User: The target is the Ribbon-helix-helix protein CopG domain-containing protein from unclassified Candidatus Bathyarchaeota.

Target sequence: MSKERSRNQKLIRAPADLVSKLNEAANREGKTFYNYVSEIFEQAVRAYEMNHSLKEIIDNYEILEVHKEAGAIFTPRDILDHLIKKTYQEDGKSLQQLWYQTGKWYGIYLKEKFEDSLQAFHHLLKEGRWDLNQVFMKRNQKTIEFRCVSAFISQERTMLIKKFIEGAMHSLGYKTQETECFKGIIRLKFSP

Starting minibinder: MDERRREQLKRFARSIAESAVKENEEDAEELLKIMRYWAEDDDDEDQRVFGRLFLEALRELRS

Computed backbone of the complex, before any changes:
């Protein structure tokens, strides 16, 4: 039995410190090291078949954790847009302020959780279910510029997302320098 | 639309096109689909003008 398995197996070299940590993790889960590593290989292959790396999946899970800490929930686009439209007509300024304050909370949390909070925020905007098709971020010396494009968002959501971005960036220690937006387009420039 | 607003949109459209081309072709193709729709079928004036200005800028960058 072990002879047959050795003929169908390959030896790989791995860093000793990582192997030691994985063995500790296997023990905590009550698994043999072989089974634990086999599961890791299976998940890496699974991720590849989905056209993603394990790193991408883990990074996206970290974004999900940020949303969970914020108390965020996912709502169908049409339902959200219906509620926003009614609420914005009644008191759009108050709604903008709520989105700004929520942005500030996200910025504070990102600053405490991530070493590169600006890059984490860029990833949040790209992958965090904001309905933004494209999010470009450019660093020019001390200034930061965001350019967002969406085919999905209303004029109202465009303004609300702009306020959210401002709130987060203000918490990260930046000041708004330029703002330009219309339905589906946001351009924001910040300086320290 | 007045000339001042048109120039503002022209600057924005070019900056977006430059960003897309620098990052990758897939981003440029996605934006192209959106901007074609805005330019030809959208009833929002800003989106129509922006879409047309983006298409002009992208052609210049790819030529």

Reply: The structures and binding effects described here may be plausible, but they are computed, not measured.

User: What does I34F do in the binder's helix 2?

Reply: It is predicted to impair binding severely. I34 rests against target N133 and A151, and with phenylalanine the calculation cannot place the binder reliably. The ring is probably too bulky for that spot. The starting design remains the running best.

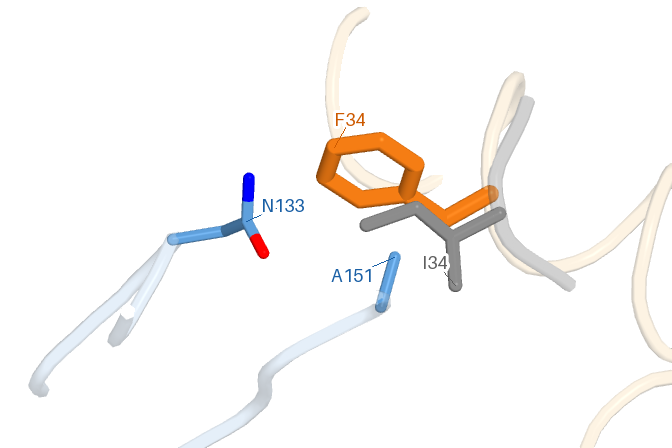
I34F beside target N133 and A151, with the old side chain gray, the new one orange and target residues blue. These views use one predicted model apiece and draw its polar contacts as dashes; only those that persist from model to model count as bonds in the text.

User: And D27A, in the same helix?

Reply: This is a predicted gain, and it is carried forward. D27 lies against target Q134, which alanine hardly reaches. Elsewhere, binder F12 meets target F182 and binder E23 forms a salt bridge with target K126. Removing a carboxylate with no charged partner may let the binder settle more comfortably.

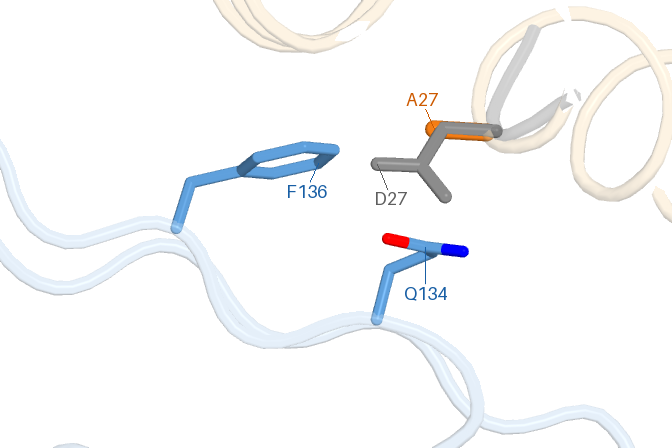
D27A with target Q134 and F136.

User: How does F50Q fare in helix 3?

Reply: The calculation strongly disfavors it, so F50 stays. The ring sits against target F182 and I185, whereas glutamine leaves no dependable model of the complex. A polar amide is presumably a poor cover for this hydrophobic patch.

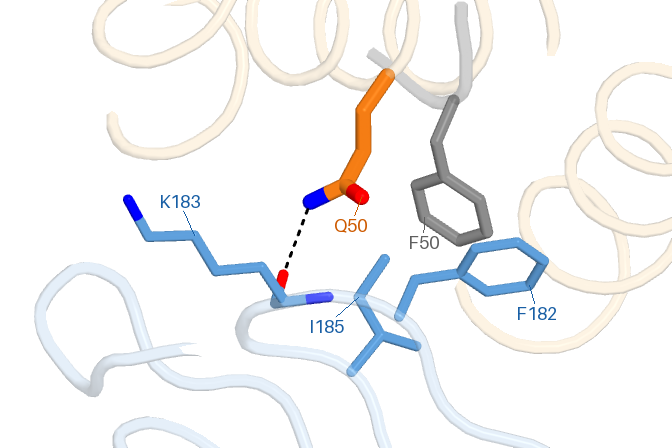
F50Q near target F182, K183 and I185.

User: What about E23I+E30L, in helices 1 and 2?

Reply: The pair is expected to hurt badly and is dropped. Binder E23 pairs with target K126 and leans on F136, while binder E30 hydrogen-bonds to target N133 and Q134. With both replaced, the binder's placement becomes uncertain. Hydrocarbon side chains cannot supply those polar bonds, a likely cause, though neither substitution is tested alone.

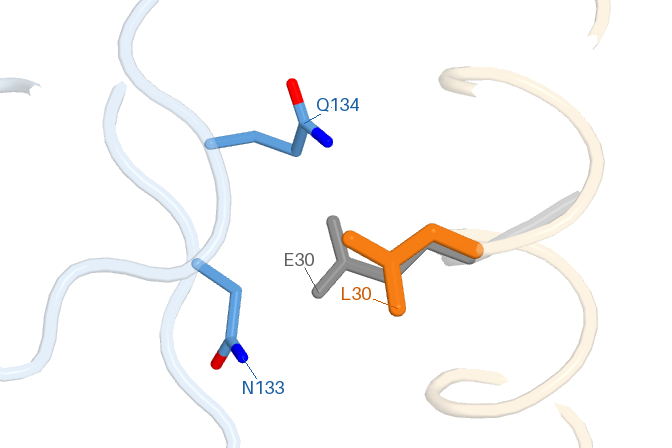
E30L with target N133 and Q134.

User: What happens with S15Q+R36E?

Reply: Predicted binding is essentially unchanged, and so is the running best. In helix 1, Q15 keeps serine's backbone hydrogen bond to target R147 and adds some packing there, to no evident benefit. Position 36, in helix 2, has no lasting contact with the target with either charge.

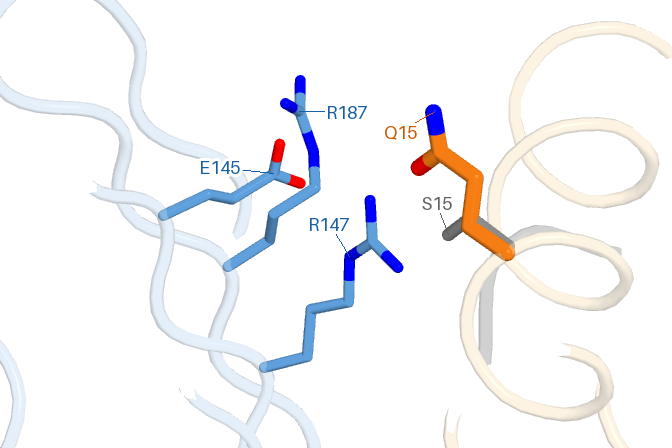
S15Q near target E145, R147 and R187.

User: And S19D+K22E, both in helix 1?

Reply: Together they are predicted to stabilize the complex, and both join the running best. S19 touches target F136 and hydrogen-bonds to R147; aspartate stays against F136 and forms salt bridges with target K138 and R147. Binder K22 puts a positive charge near K138, and glutamate turns that repulsion into a salt bridge. Matching this basic patch with acids probably explains the result, although their separate shares are unknown.

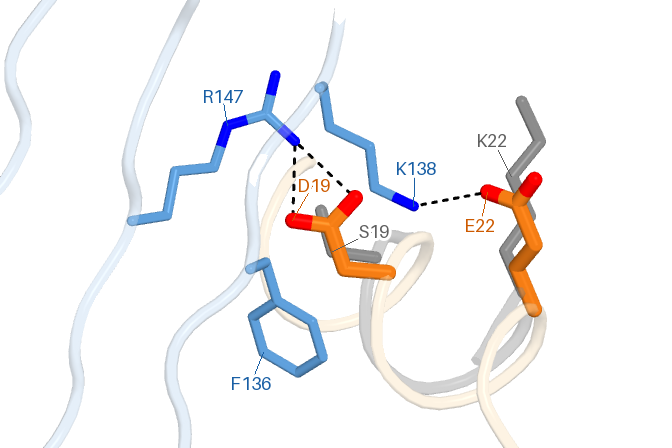
S19D+K22E with target F136, K138 and R147.

User: What does the round with D19E+E30S give?

Reply: It gives a large predicted loss, and neither is kept. The longer E19 retains the salt bridge to target R147, but target K138 loses its bridges to binder positions 19 and 22. S30 only grazes target Q134, giving up glutamate's hydrogen bonds to it and N133. Side-chain reach may matter at either site.

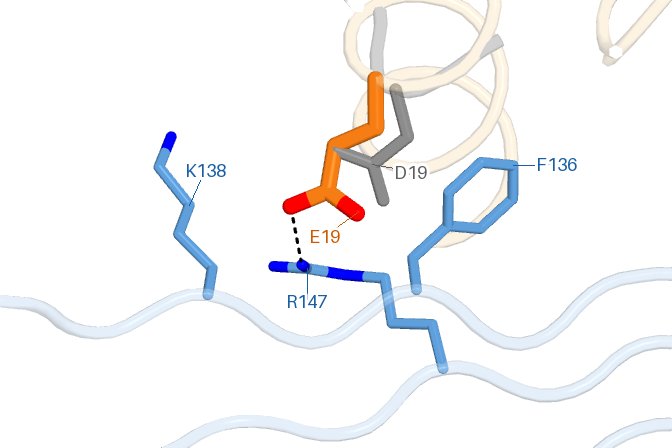
D19E beside target F136, K138 and R147.

User: How about R5Q+F12Y in helix 1?

Reply: This is predicted to destabilize the complex greatly, so the running best stands. Q5 loses arginine's salt bridge to target E180. F12 nestles among target R147, E180, I185 and R187, whereas tyrosine hydrogen-bonds to the E180 backbone and lies against E180 and F182. Binder I16 also leaves target V149, and binder D19 leaves target F136, suggesting that the helix shifts out of a better seat.

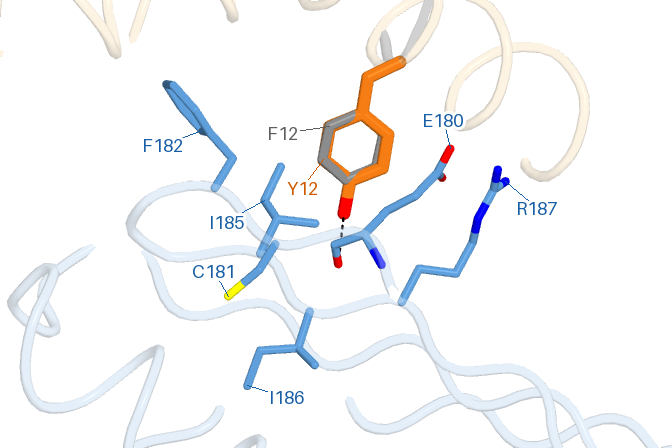
F12Y, with the old binder laid onto the new pose, near target E180, F182, I185 and R187.

User: What does A20S do in that helix?

Reply: The calculation is about neutral on it, and A20 stays. Alanine and serine both merely brush target F136, so the added hydroxyl seems to have little to work with.

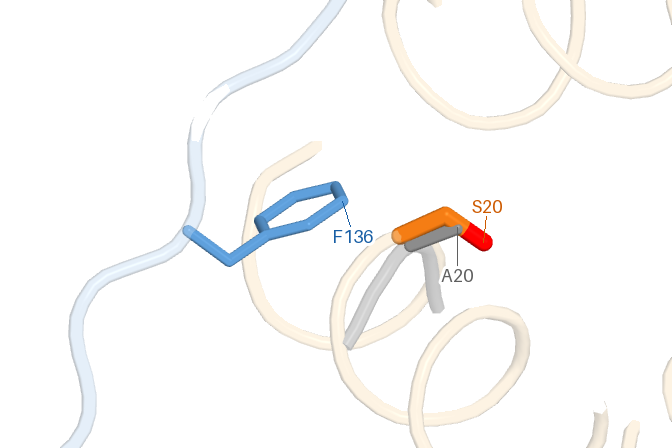
A20S beside target F136.

User: And L31Y+F50V, in helices 2 and 3?

Reply: These are expected to hurt considerably and are not retained. L31 fits against target Q134, F136 and V149, but tyrosine keeps only Q134. V50 still touches target I185 but loses F182. Both changes thin out hydrophobic packing, one through a larger, more polar side chain and one through a smaller one, so either could be responsible.

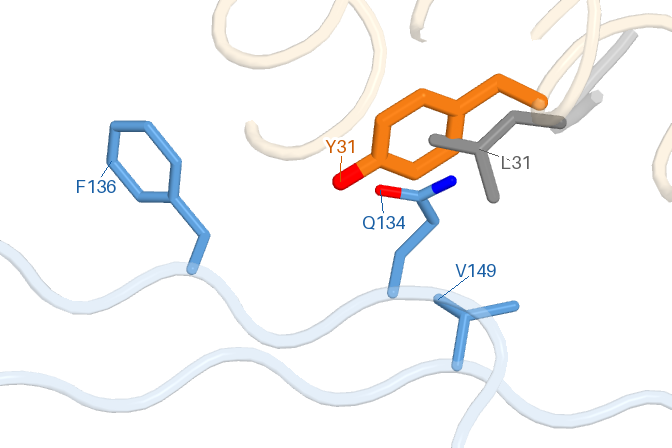
L31Y with target Q134, F136 and V149.

User: What comes of Q8R+F12L+I16V, along helix 1?

Reply: The combination is predicted to improve binding and becomes the running best. Q8 scarcely reaches target E180, while arginine forms a salt bridge with it and lies against F182. L12 keeps phenylalanine's contacts with target R147, I185 and R187, trading E180 for F182. V16 holds on to target R147 and V149 but releases F136.

Elsewhere, binder R5 moves from target E180 to F182, and binder D19 loses its bridge to target K138. A better overall fit around E180 and F182 may outweigh the lost contacts, but no single substitution can be credited.

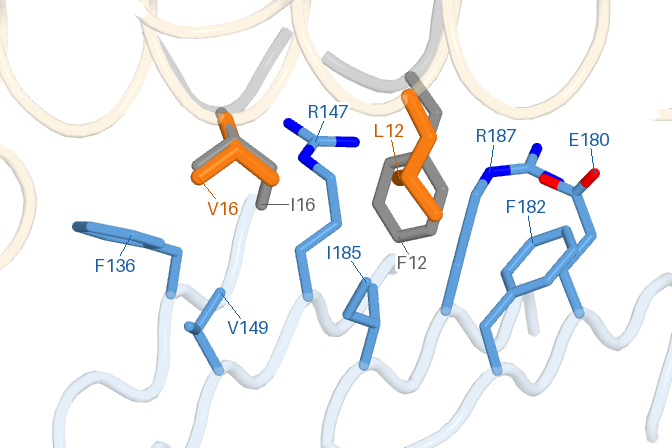
F12L+I16V among target F136, R147, V149, E180, F182, I185 and R187.

User: What about R8K+E30S+D44E?

Reply: No appreciable change is predicted, and none is adopted. K8 loses arginine's bridge to target E180, and S30 again gives up the hydrogen bonds to target N133 and Q134. In a binder loop, E44 adds a salt bridge to target K183, which D44 only touches, while binder R5 regains target E180. These effects may cancel. E30S is tolerated in this setting, which casts some suspicion on D19E in the earlier pair.

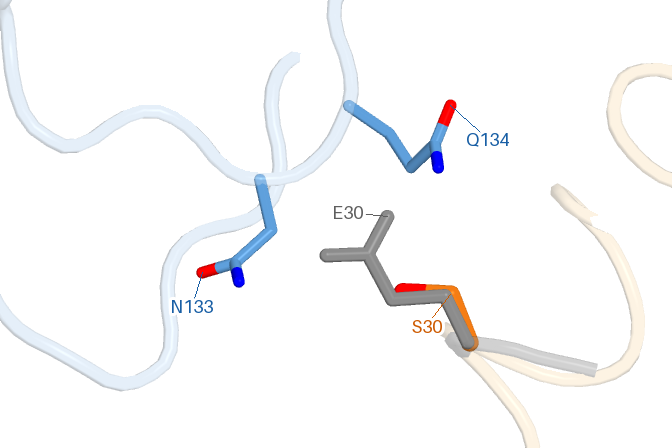
E30S with target N133 and Q134.

User: How does R5W+V16L+A27F turn out?

Reply: It is heavily disfavored by the calculation and is set aside. W5 touches target F182 as arginine does, and F27 makes fuller contact with target Q134 than alanine. Yet L16, although larger than valine, almost loses touch with target R147 and V149, and binder L12 comes off target R147 and I185. Since isoleucine and valine both pack at position 16, branching near the backbone may suit it, but the new rings could also displace the binder.

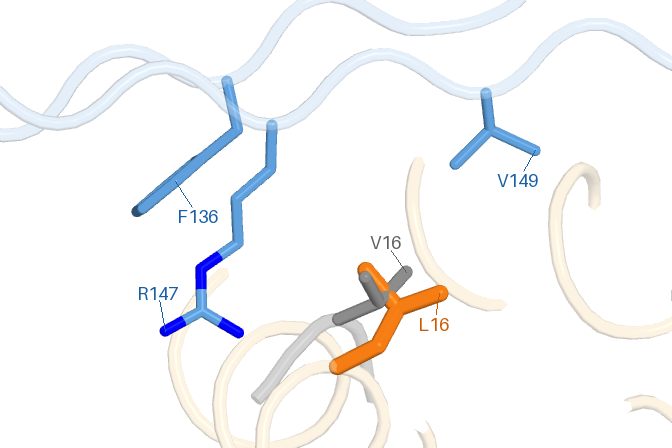
V16L near target F136, R147 and V149.

User: And R5G+L12E in helix 1?

Reply: A loss is predicted, so R5 and L12 remain. G5 has no side chain to lay against target F182. E12 gains a salt bridge to target R187, but sits near the negative E180 and gives up leucine's contacts with R147, F182 and I185. Repulsion and lost packing plausibly outweigh the bridge, and glycine may also loosen the helix.

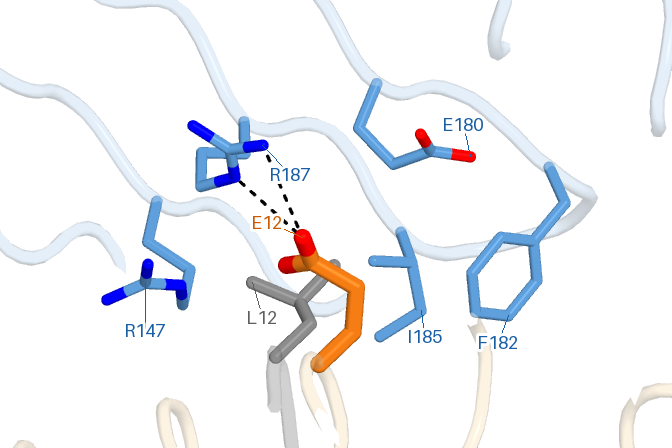
L12E among target R147, E180, F182, I185 and R187.

User: What is the effect of D19N+E23Q in the same helix?

Reply: It is predicted to impair binding sharply, and the running best keeps both acids. The amides still touch target F136, but position 19 loses its salt bridge to target R147, and position 23 its bridge to target K126. Because the sizes barely change, charge is the likely requirement at one or both positions.

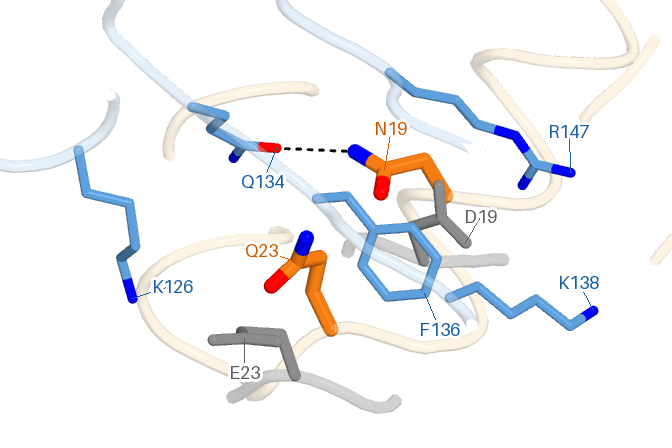
D19N+E23Q with target K126, Q134, F136, K138 and R147.

User: How about L31Y+D44A?

Reply: This round brings a large predicted loss, and neither substitution is kept. In helix 2, Y31 retains target Q134 and V149 but loses leucine's contact with F136. In the loop, A44 lets go of target K183. Both tyrosine variants lose F136 at this position and fare poorly, which suggests that leucine fits better, though L31Y never appears alone.

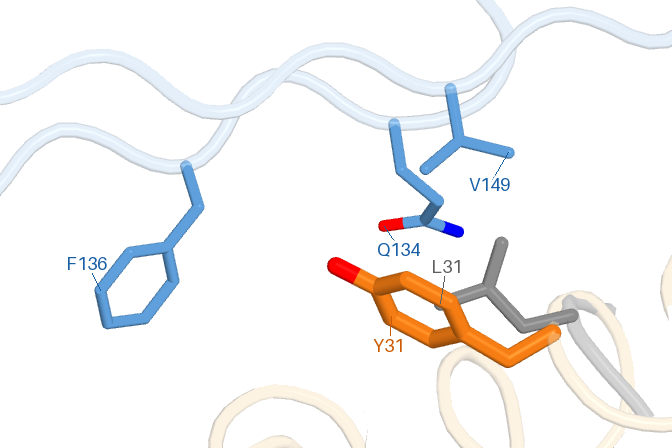
L31Y beside target Q134, F136 and V149.

User: Which design is best overall?

Reply: The one carrying Q8R+F12L+I16V+S19D+K22E+D27A. It shows a large predicted gain over the start, and its interface is modelled with confidence.

Final sequence: MDERRRERLKRLARSVAEDAVEENEEAAEELLKIMRYWAEDDDDEDQRVFGRLFLEALRELRS

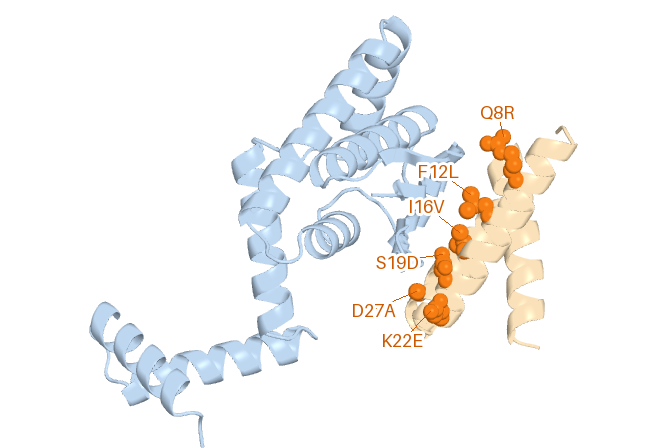
The whole final complex, with the target pale blue, the binder pale orange and side chains that differ from the start as orange spheres.

User: What does this target want from a binder?

Reply: The predictions favor a close-fitting hydrophobic core bordered by complementary charges. Binder L9, L12, V16, L31, I34, W38 and F50 cover the surface formed by target F136, V149, A151, F182 and I185. Aliphatic side chains of modest size suit binder positions 12, 16, 31 and 34, while 50 does best with its aromatic ring and 27 with a small, neutral alanine.

Around that core, the calculation favors acidic binder D19, E22 and E23 facing target R147, K138 and K126, respectively, and a binder arginine within reach of target E180. Binder E30 hydrogen-bonds to target N133 and Q134, though it seems replaceable in some settings.

The clearest things to avoid are a bulky ring at binder position 34 and a polar amide at 50. With less certainty, since they come in combinations, the predictions also argue against tyrosine at 12 or 31, an acid at 12, leucine at 16, a longer acid at 19, and removing the charges at 19 and 23.